Student: The target is a DUF721 domain-containing protein from Nitrospinota: MDKKLKKSSGRNWSEIRSVLFRSLPDEIFSKENQEEWLVYHWNLVVGKEISGVSSIDKMSRGILHVRVKGKEWVPVLDRLKMKIIQEINSRAGEQLLNGIVFKAVA

The starting binder is an antibody Fv: VH: QVQLVQSGAEVKKPGSSVKVSCKASGGSISDLLIHWVRQAPGQGLEWMGIIVPRFDDTYYNQRFKGRVTITADESTSTAYMELSSLRSEDTAVYYCARPQISEPPSLNIQVWGQGTLVTVSS VL: DIVMTQTPLSLSVTPGQPASISCRSSQSLEDSDGDSYLHWYLQKPGQSPQLLIYEVSNRASGVPDRFSGSGSGTDFTLKISRVEAEDVGVYYCMQVFALDFTFGQGTKLEIK

Predicted starting complex, target first:
Amino acid sequence: MDKKLKKSSGRNWSEIRSVLFRSLPDEIFSKENQEEWLVYHWNLVVGKEISGVSSIDKMSRGILHVRVKGKEWVPVLDRLKMKIIQEINSRAGEQLLNGIVFKAVA
Amino acid sequence: QVQLVQSGAEVKKPGSSVKVSCKASGGSISDLLIHWVRQAPGQGLEWMGIIVPRFDDTYYNQRFKGRVTITADESTSTAYMELSSLRSEDTAVYYCARPQISEPPSLNIQVWGQGTLVTVSS
Amino acid sequence: DIVMTQTPLSLSVTPGQPASISCRSSQSLEDSDGDSYLHWYLQKPGQSPQLLIYEVSNRASGVPDRFSGSGSGTDFTLKISRVEAEDVGVYYCMQVFALDFTFGQGTKLEIK
């Protein structure tokens, strides 16, 4: 990655071609790219299996809302949420998330 | 598809420990969740625990209270189940297993390893 | 601890006749939304278990419609409307609650 992951102000790789993730001289995270940034980093943080059953719904007041395919996953994800928050905030270089809410969908 | 390949049969003495391996073939263990289930001869299935290797997060069946340890090694794409203080009633086939996320219910146990016979005898 | 109790433990059925297997839990399996995480598996001779019915009444992919499930709360039933030779094996109910997975003792189905 990202050497230049300068101070938190201030992006990577590789299969994603969105503007969010291609530019190293610019901020990797910004308010303008927040949703695309979250989708990309969600998939990287949680891995293939969990990303296959989950999707970002929205962010509101520091709370990330995530749709989950299958109610059985909710207890699993609830156990993992603090580790997920820590990793996403670390990648953002700031306290982006204050919490995550998982909602099961059909 | 990712297959699960287990270590071979073992014969153990009472009071010892056994460590069964489960290698993910065709993919990374870090993309999976791994269950461990055993089946004593002529008896039913008994769930032992689950690991989420990416987060090193485990949850155990209370019946095994401190006798079972489930781990994973991402560099070798292998999960392990270790059962300590073995007794004759621990004689069983030990399976690792994983969900198949493309089919509902996505957390359910669907893809099984071939099983590892552990025999505990004097 | 949730205990899952199956009855009967063994069942011998003439081909073409119906079969019914009961599964009872020591406490309700309903979550706050009224959904129950009760599944049925079949382990055919010499094979790994395979999913038949999930969430009480939904057939897994490829499962014939002669298999059906029902129940709520603590009492659940698997029915086979007409037993065929390929249905022999051991049937398990299984519950999932807060990452606590528990199988019933199994019901062995044989052809008379």

Where do they meet?

Tutor: On a mostly helical surface, where target Trp73, Val76 and Leu80 lie among charged residues such as Glu49, Lys71, Glu72 and Arg79. I call binder residues heavy or light, numbered sequentially along each chain rather than by an antibody scheme. All structures and outcomes here are computed predictions, and real binding may differ.

Student: Heavy Asp31, in CDR-H1, rests against target Lys48 and hydrogen-bonds to its backbone. What's the predicted effect of Asp31→Ser on binding?

Tutor: Negative. Serine trades those contacts for a backbone hydrogen bond with target Glu49, and heavy Ser106 loses its bond to target Trp73. The shorter side chain probably holds this edge less well.

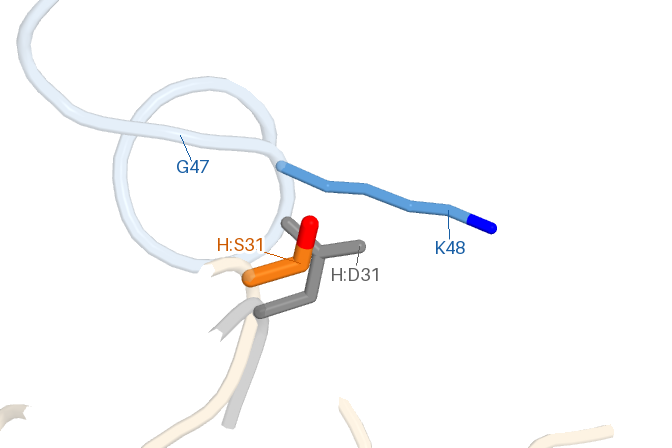
Heavy Asp31→Ser beside target Gly47 and Lys48, with the old side chain gray, the new one orange and target residues blue. Dashes in these pictures mark polar contacts in a single prediction; the text follows the consensus of the predictions, so the two can differ.

Student: Light Asp31, in CDR-L1, forms a salt bridge with target Lys71. How should Asp31→Glu rank against the working design?

Tutor: Below it in predicted binding. Glutamate touches Lys71 without bridging to it, and light Asp35 loses its own bridge there. The charge is unchanged, so the extra length may disturb the acidic cluster around that lysine.

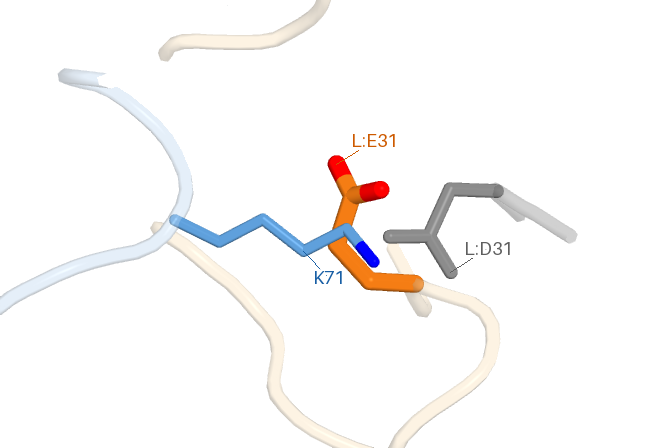
Light Asp31→Glu beside target Lys71.

Student: Heavy Glu103, in CDR-H3, has no lasting contact with the target. Does Glu103→Leu favour binding or disfavour it?

Tutor: Neither, the prediction suggests. Leucine doesn't engage the target either, which probably explains the indifference to losing a charge. Glutamate stays.

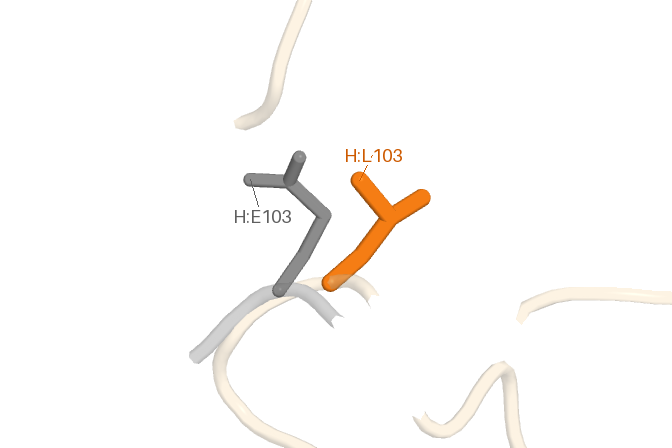
Heavy Glu103→Leu, with no target residue near enough to draw.

Student: Heavy Leu33, in CDR-H1, lies against target Glu49 and Trp73. Does Leu33→Pro leave binding intact?

Tutor: No, it is predicted to impair binding severely. No reliable bound arrangement emerges, so there are no new contacts to read. Proline restricts the backbone and removes its amide hydrogen, which this loop may not tolerate.

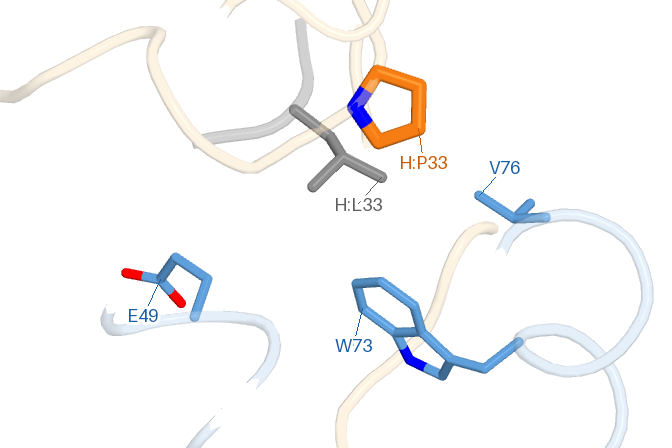
Heavy Leu33→Pro with target Glu49, Trp73 and Val76.

Student: Light Leu99, in CDR-L3, touches target Val76. Say whether Leu99→Trp raises predicted binding.

Tutor: It doesn't; it lowers it. Tryptophan still touches only Val76. Heavy Arg98 gains a salt bridge with target Glu49, while heavy Ser106 loses its hydrogen bond to target Trp73. The bulk seems to shift the interface without adding packing partners, and the starting sequence remains the working design.

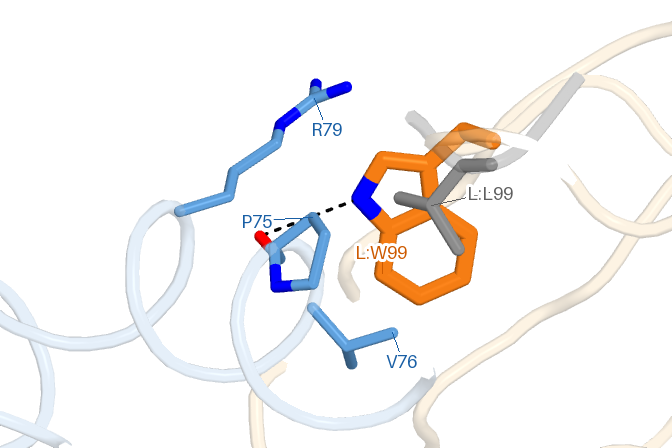
Light Leu99→Trp with target Pro75, Val76 and Arg79.

Student: Heavy Asp57, in CDR-H2, makes a salt bridge with target Arg79 and touches Leu80. What's the expected effect of Asp57→Trp?

Tutor: Positive, so it joins the working design. The ring lies against target Arg79, Leu80 and Lys83, and light Val96 now meets target Glu72. The salt bridge goes, as do hydrogen bonds from heavy Thr58 and Ser106. Covering leucine and the long carbon stems of arginine and lysine plausibly outweighs those losses.

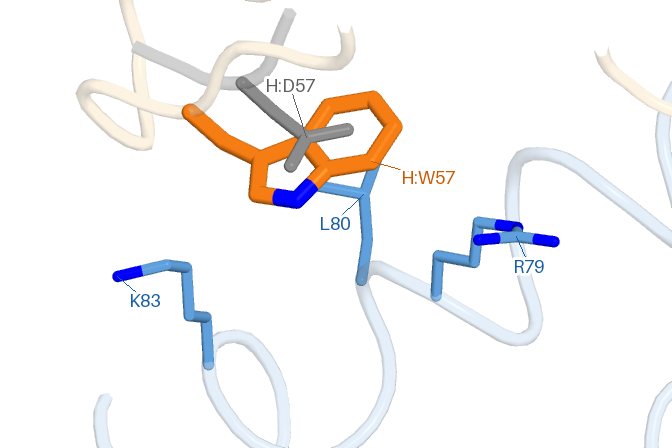
Heavy Asp57→Trp with target Arg79, Leu80 and Lys83.

Student: Heavy Asp31 now touches target Lys48 and shares a backbone hydrogen bond with Glu49. Where should Asp31→Tyr rank against this working design?

Tutor: Far below it in predicted binding. The antibody can't be placed with confidence, so the cause is uncertain, but a large ring may not fit so near the target's backbone.

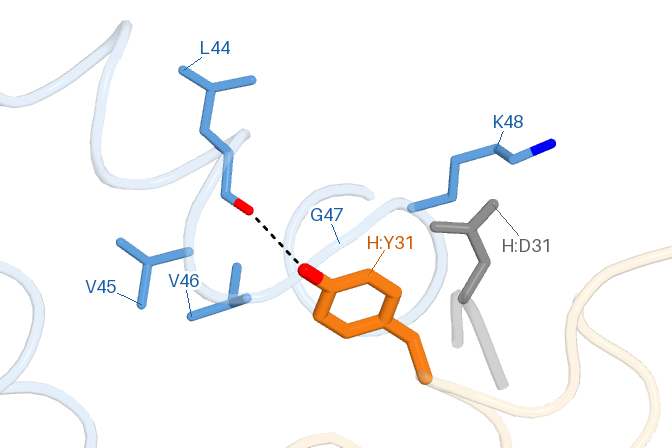
Heavy Asp31→Tyr beside the target stretch from Leu44 to Lys48.

Student: Heavy Asn108, in CDR-H3, hydrogen-bonds to target Glu72 through both backbone and side chain, and touches Trp73. Is Asn108→Thr favourable or unfavourable?

Tutor: Strongly unfavourable in the prediction, with no dependable complex. Threonine is polar too, but it is shorter and branches near the backbone, so it probably can't reproduce the amide's bonding geometry.

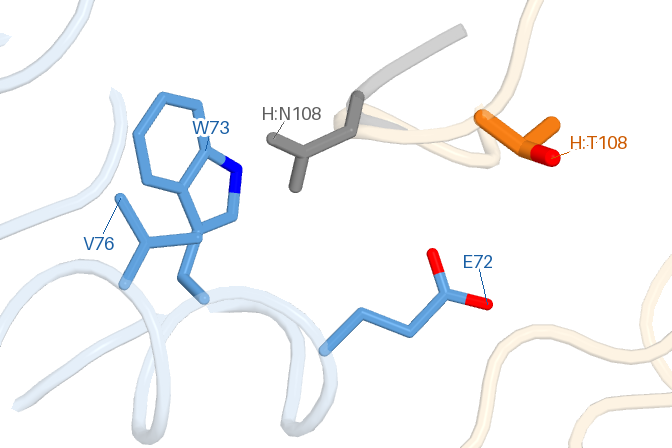
Heavy Asn108→Thr with target Glu72, Trp73 and Val76.

Student: Heavy Leu32, in CDR-H1, leans on target Glu49. Is binding preserved with Leu32→Arg?

Tutor: No, it is expected to weaken. Arginine keeps the contact and adds a salt bridge to Glu49, and heavy Tyr59 gains a hydrogen bond to target Arg79. But light Asp31 and Asp33 both lose their bridges to target Lys71. The local gain may cost too much across the interface.

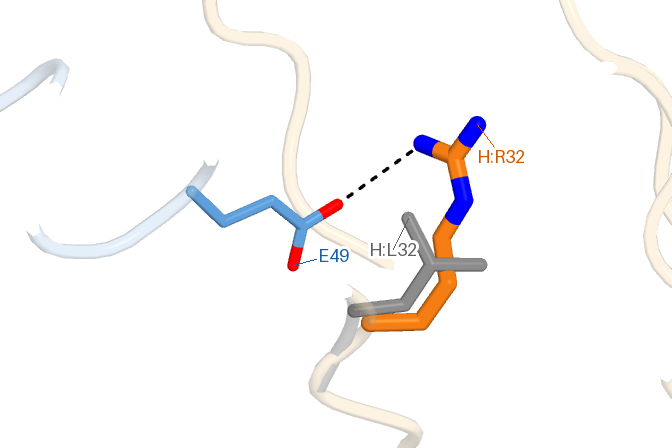
Heavy Leu32→Arg beside target Glu49.

Student: Light Val96, in CDR-L3, sits against target Glu72. Tell me whether Val96→Thr raises binding.

Tutor: It doesn't; predicted binding drops sharply, and the antibody's placement becomes uncertain. The shapes are nearly identical, with a hydroxyl replacing a methyl, so this spot may need a nonpolar group.

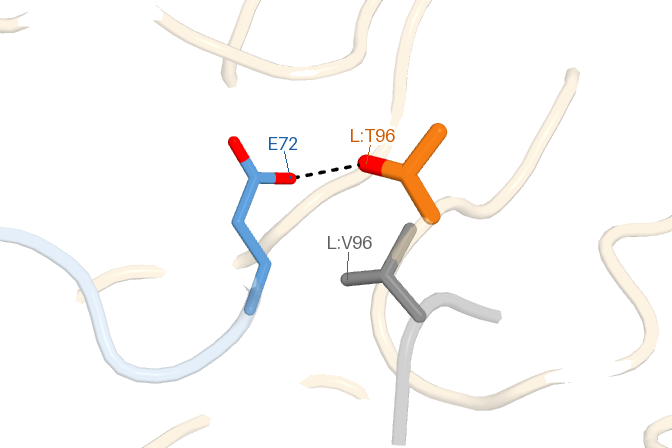
Light Val96→Thr beside target Glu72.

Student: This step returns to light Asp31 and its salt bridge with target Lys71. What's the modelled effect of Asp31→Gln?

Tutor: Neutral, so aspartate stays. Glutamine makes no persistent target contact, yet the neighbouring bridges survive. That one bridge seems dispensable. Glutamate may fare worse because it also disrupts the bridge from light Asp35, though that comparison uses the starting design.

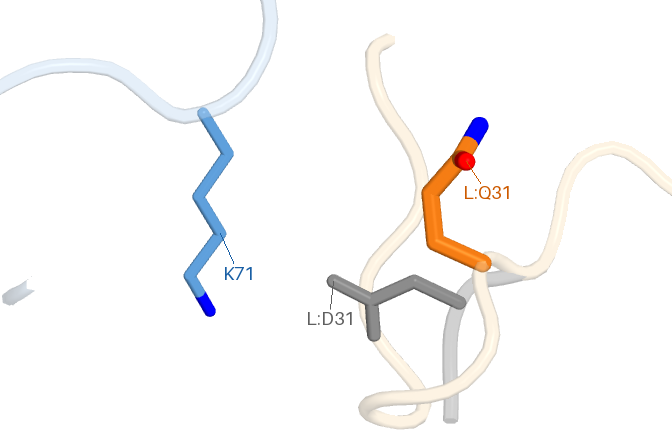
Light Asp31→Gln beside target Lys71.

Student: Heavy Asp31→Ser comes up again, now alongside heavy Trp57, with the aspartate contacting target Lys48 and the Glu49 backbone. How should it rank against the working design?

Tutor: Below it in predicted binding. Serine only grazes those two residues. Heavy Tyr59 gains a hydrogen bond to target Arg79, and light Asp33 loses its bridge to target Lys71. With both smaller and larger replacements faring worse, aspartate's size and its charge near Lys48 seem to suit this position.

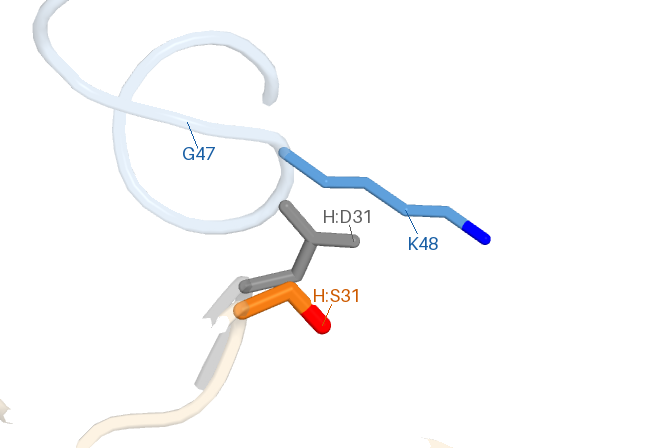
Heavy Asp31→Ser with target Gly47 and Lys48.

Student: Back at heavy Leu32, against target Glu49, does Leu32→His favour binding or disfavour it?

Tutor: Neither, as modelled, and leucine is kept. Histidine touches Glu49 and hydrogen-bonds to it, and heavy Tyr59 bonds to target Arg79, but light Asp33 loses its bridge to target Lys71. Gains and losses may cancel here, whereas arginine also costs the light Asp31 bridge.

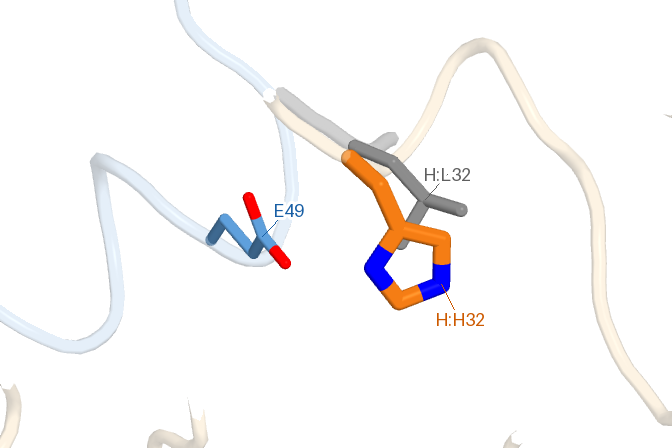
Heavy Leu32→His beside target Glu49.

Student: Heavy Leu33 now touches target Glu49, Ile50 and Trp73, and its backbone hydrogen-bonds to Glu49. Does Leu33→Val leave binding intact?

Tutor: Yes, and predicted binding improves, so valine is carried forward. It keeps the backbone bond and the contacts with Ile50 and Trp73, but no longer presses on Glu49. A compact side chain may fit the hydrophobic patch without crowding the glutamate, and unlike proline it retains the backbone amide hydrogen.

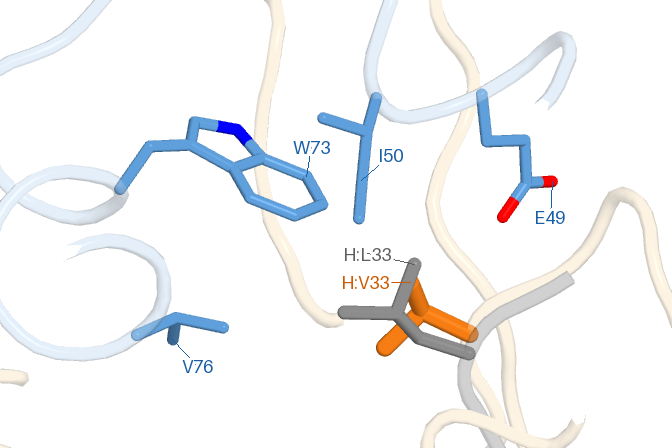
Heavy Leu33→Val with target Glu49, Ile50, Trp73 and Val76.

Student: Heavy Pro99, in CDR-H3, nestles against target Glu49 and Trp73. Say whether Pro99→Thr strengthens binding.

Tutor: It doesn't; it is predicted to weaken it greatly, leaving no trustworthy bound structure. The proline ring probably both shapes the loop and supplies a nonpolar surface for Trp73.

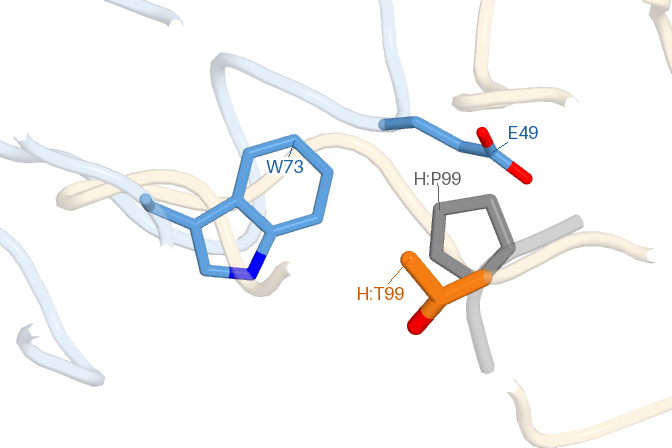
Heavy Pro99→Thr, laid onto the earlier design's pose, with target Glu49 and Trp73.

Student: Light Asp35, in CDR-L1, forms a salt bridge with target Lys71. What's the predicted effect of Asp35→Glu?

Tutor: Neutral, so the change isn't kept. Glutamate has no stable target contact, and heavy Ile101 loses touch with target Val53. The contacts don't show why this costs so little, though the other aspartates may suffice to hold Lys71.

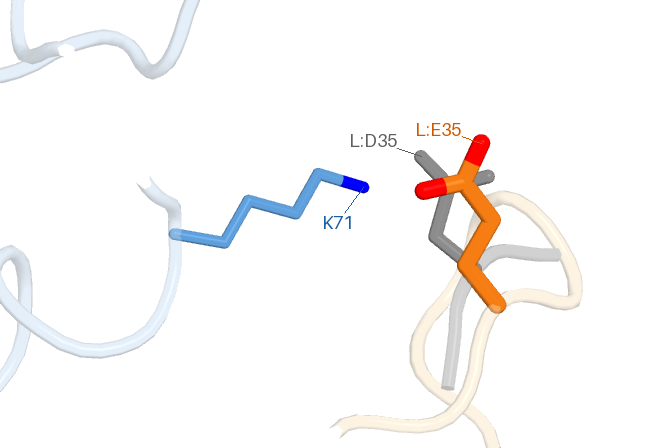
Light Asp35→Glu beside target Lys71.

Student: Which design comes out best overall?

Tutor: The one carrying heavy Asp57→Trp and heavy Leu33→Val. Its predicted binding is far better than the start's, and its interface is modelled with confidence. Its sequence is: VH: QVQLVQSGAEVKKPGSSVKVSCKASGGSISDLVIHWVRQAPGQGLEWMGIIVPRFDWTYYNQRFKGRVTITADESTSTAYMELSSLRSEDTAVYYCARPQISEPPSLNIQVWGQGTLVTVSS VL: DIVMTQTPLSLSVTPGQPASISCRSSQSLEDSDGDSYLHWYLQKPGQSPQLLIYEVSNRASGVPDRFSGSGSGTDFTLKISRVEAEDVGVYYCMQVFALDFTFGQGTKLEIK

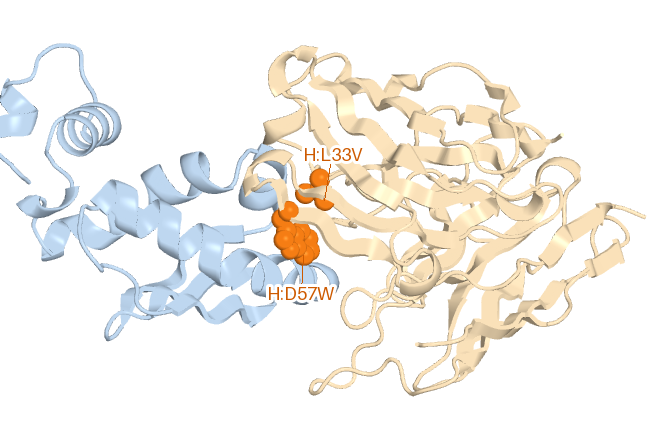
The whole final complex, with the target pale blue, the binder pale orange and the changed side chains, heavy Val33 and Trp57, as orange spheres.

Student: So what does this target want from a binder?

Tutor: The predictions favour well-fitted nonpolar packing. At heavy 57 they prefer a broad aromatic across target Arg79, Leu80 and Lys83, beside heavy Phe55, even at the price of a salt bridge. Around target Trp73 they favour compact valine at heavy 33 and proline at heavy 99. Target Glu72 is best served by the amide of heavy Asn108 and the nonpolar light Val96.

They also favour aspartate at heavy 31, beside target Lys48, and the light aspartates at 31, 33 and 35 around target Lys71. Losing a single bridge in that cluster can be tolerated, while the variants with wider losses there fare worse.

The changes to avoid most are proline at heavy 33, tyrosine at heavy 31, and threonine at heavy 99, heavy 108 or light 96. Serine at heavy 31, glutamate at light 31, tryptophan at light 99 and arginine at heavy 32 also lower predicted binding. As that arginine shows, a new salt bridge has to be weighed against what happens across the rest of the interface.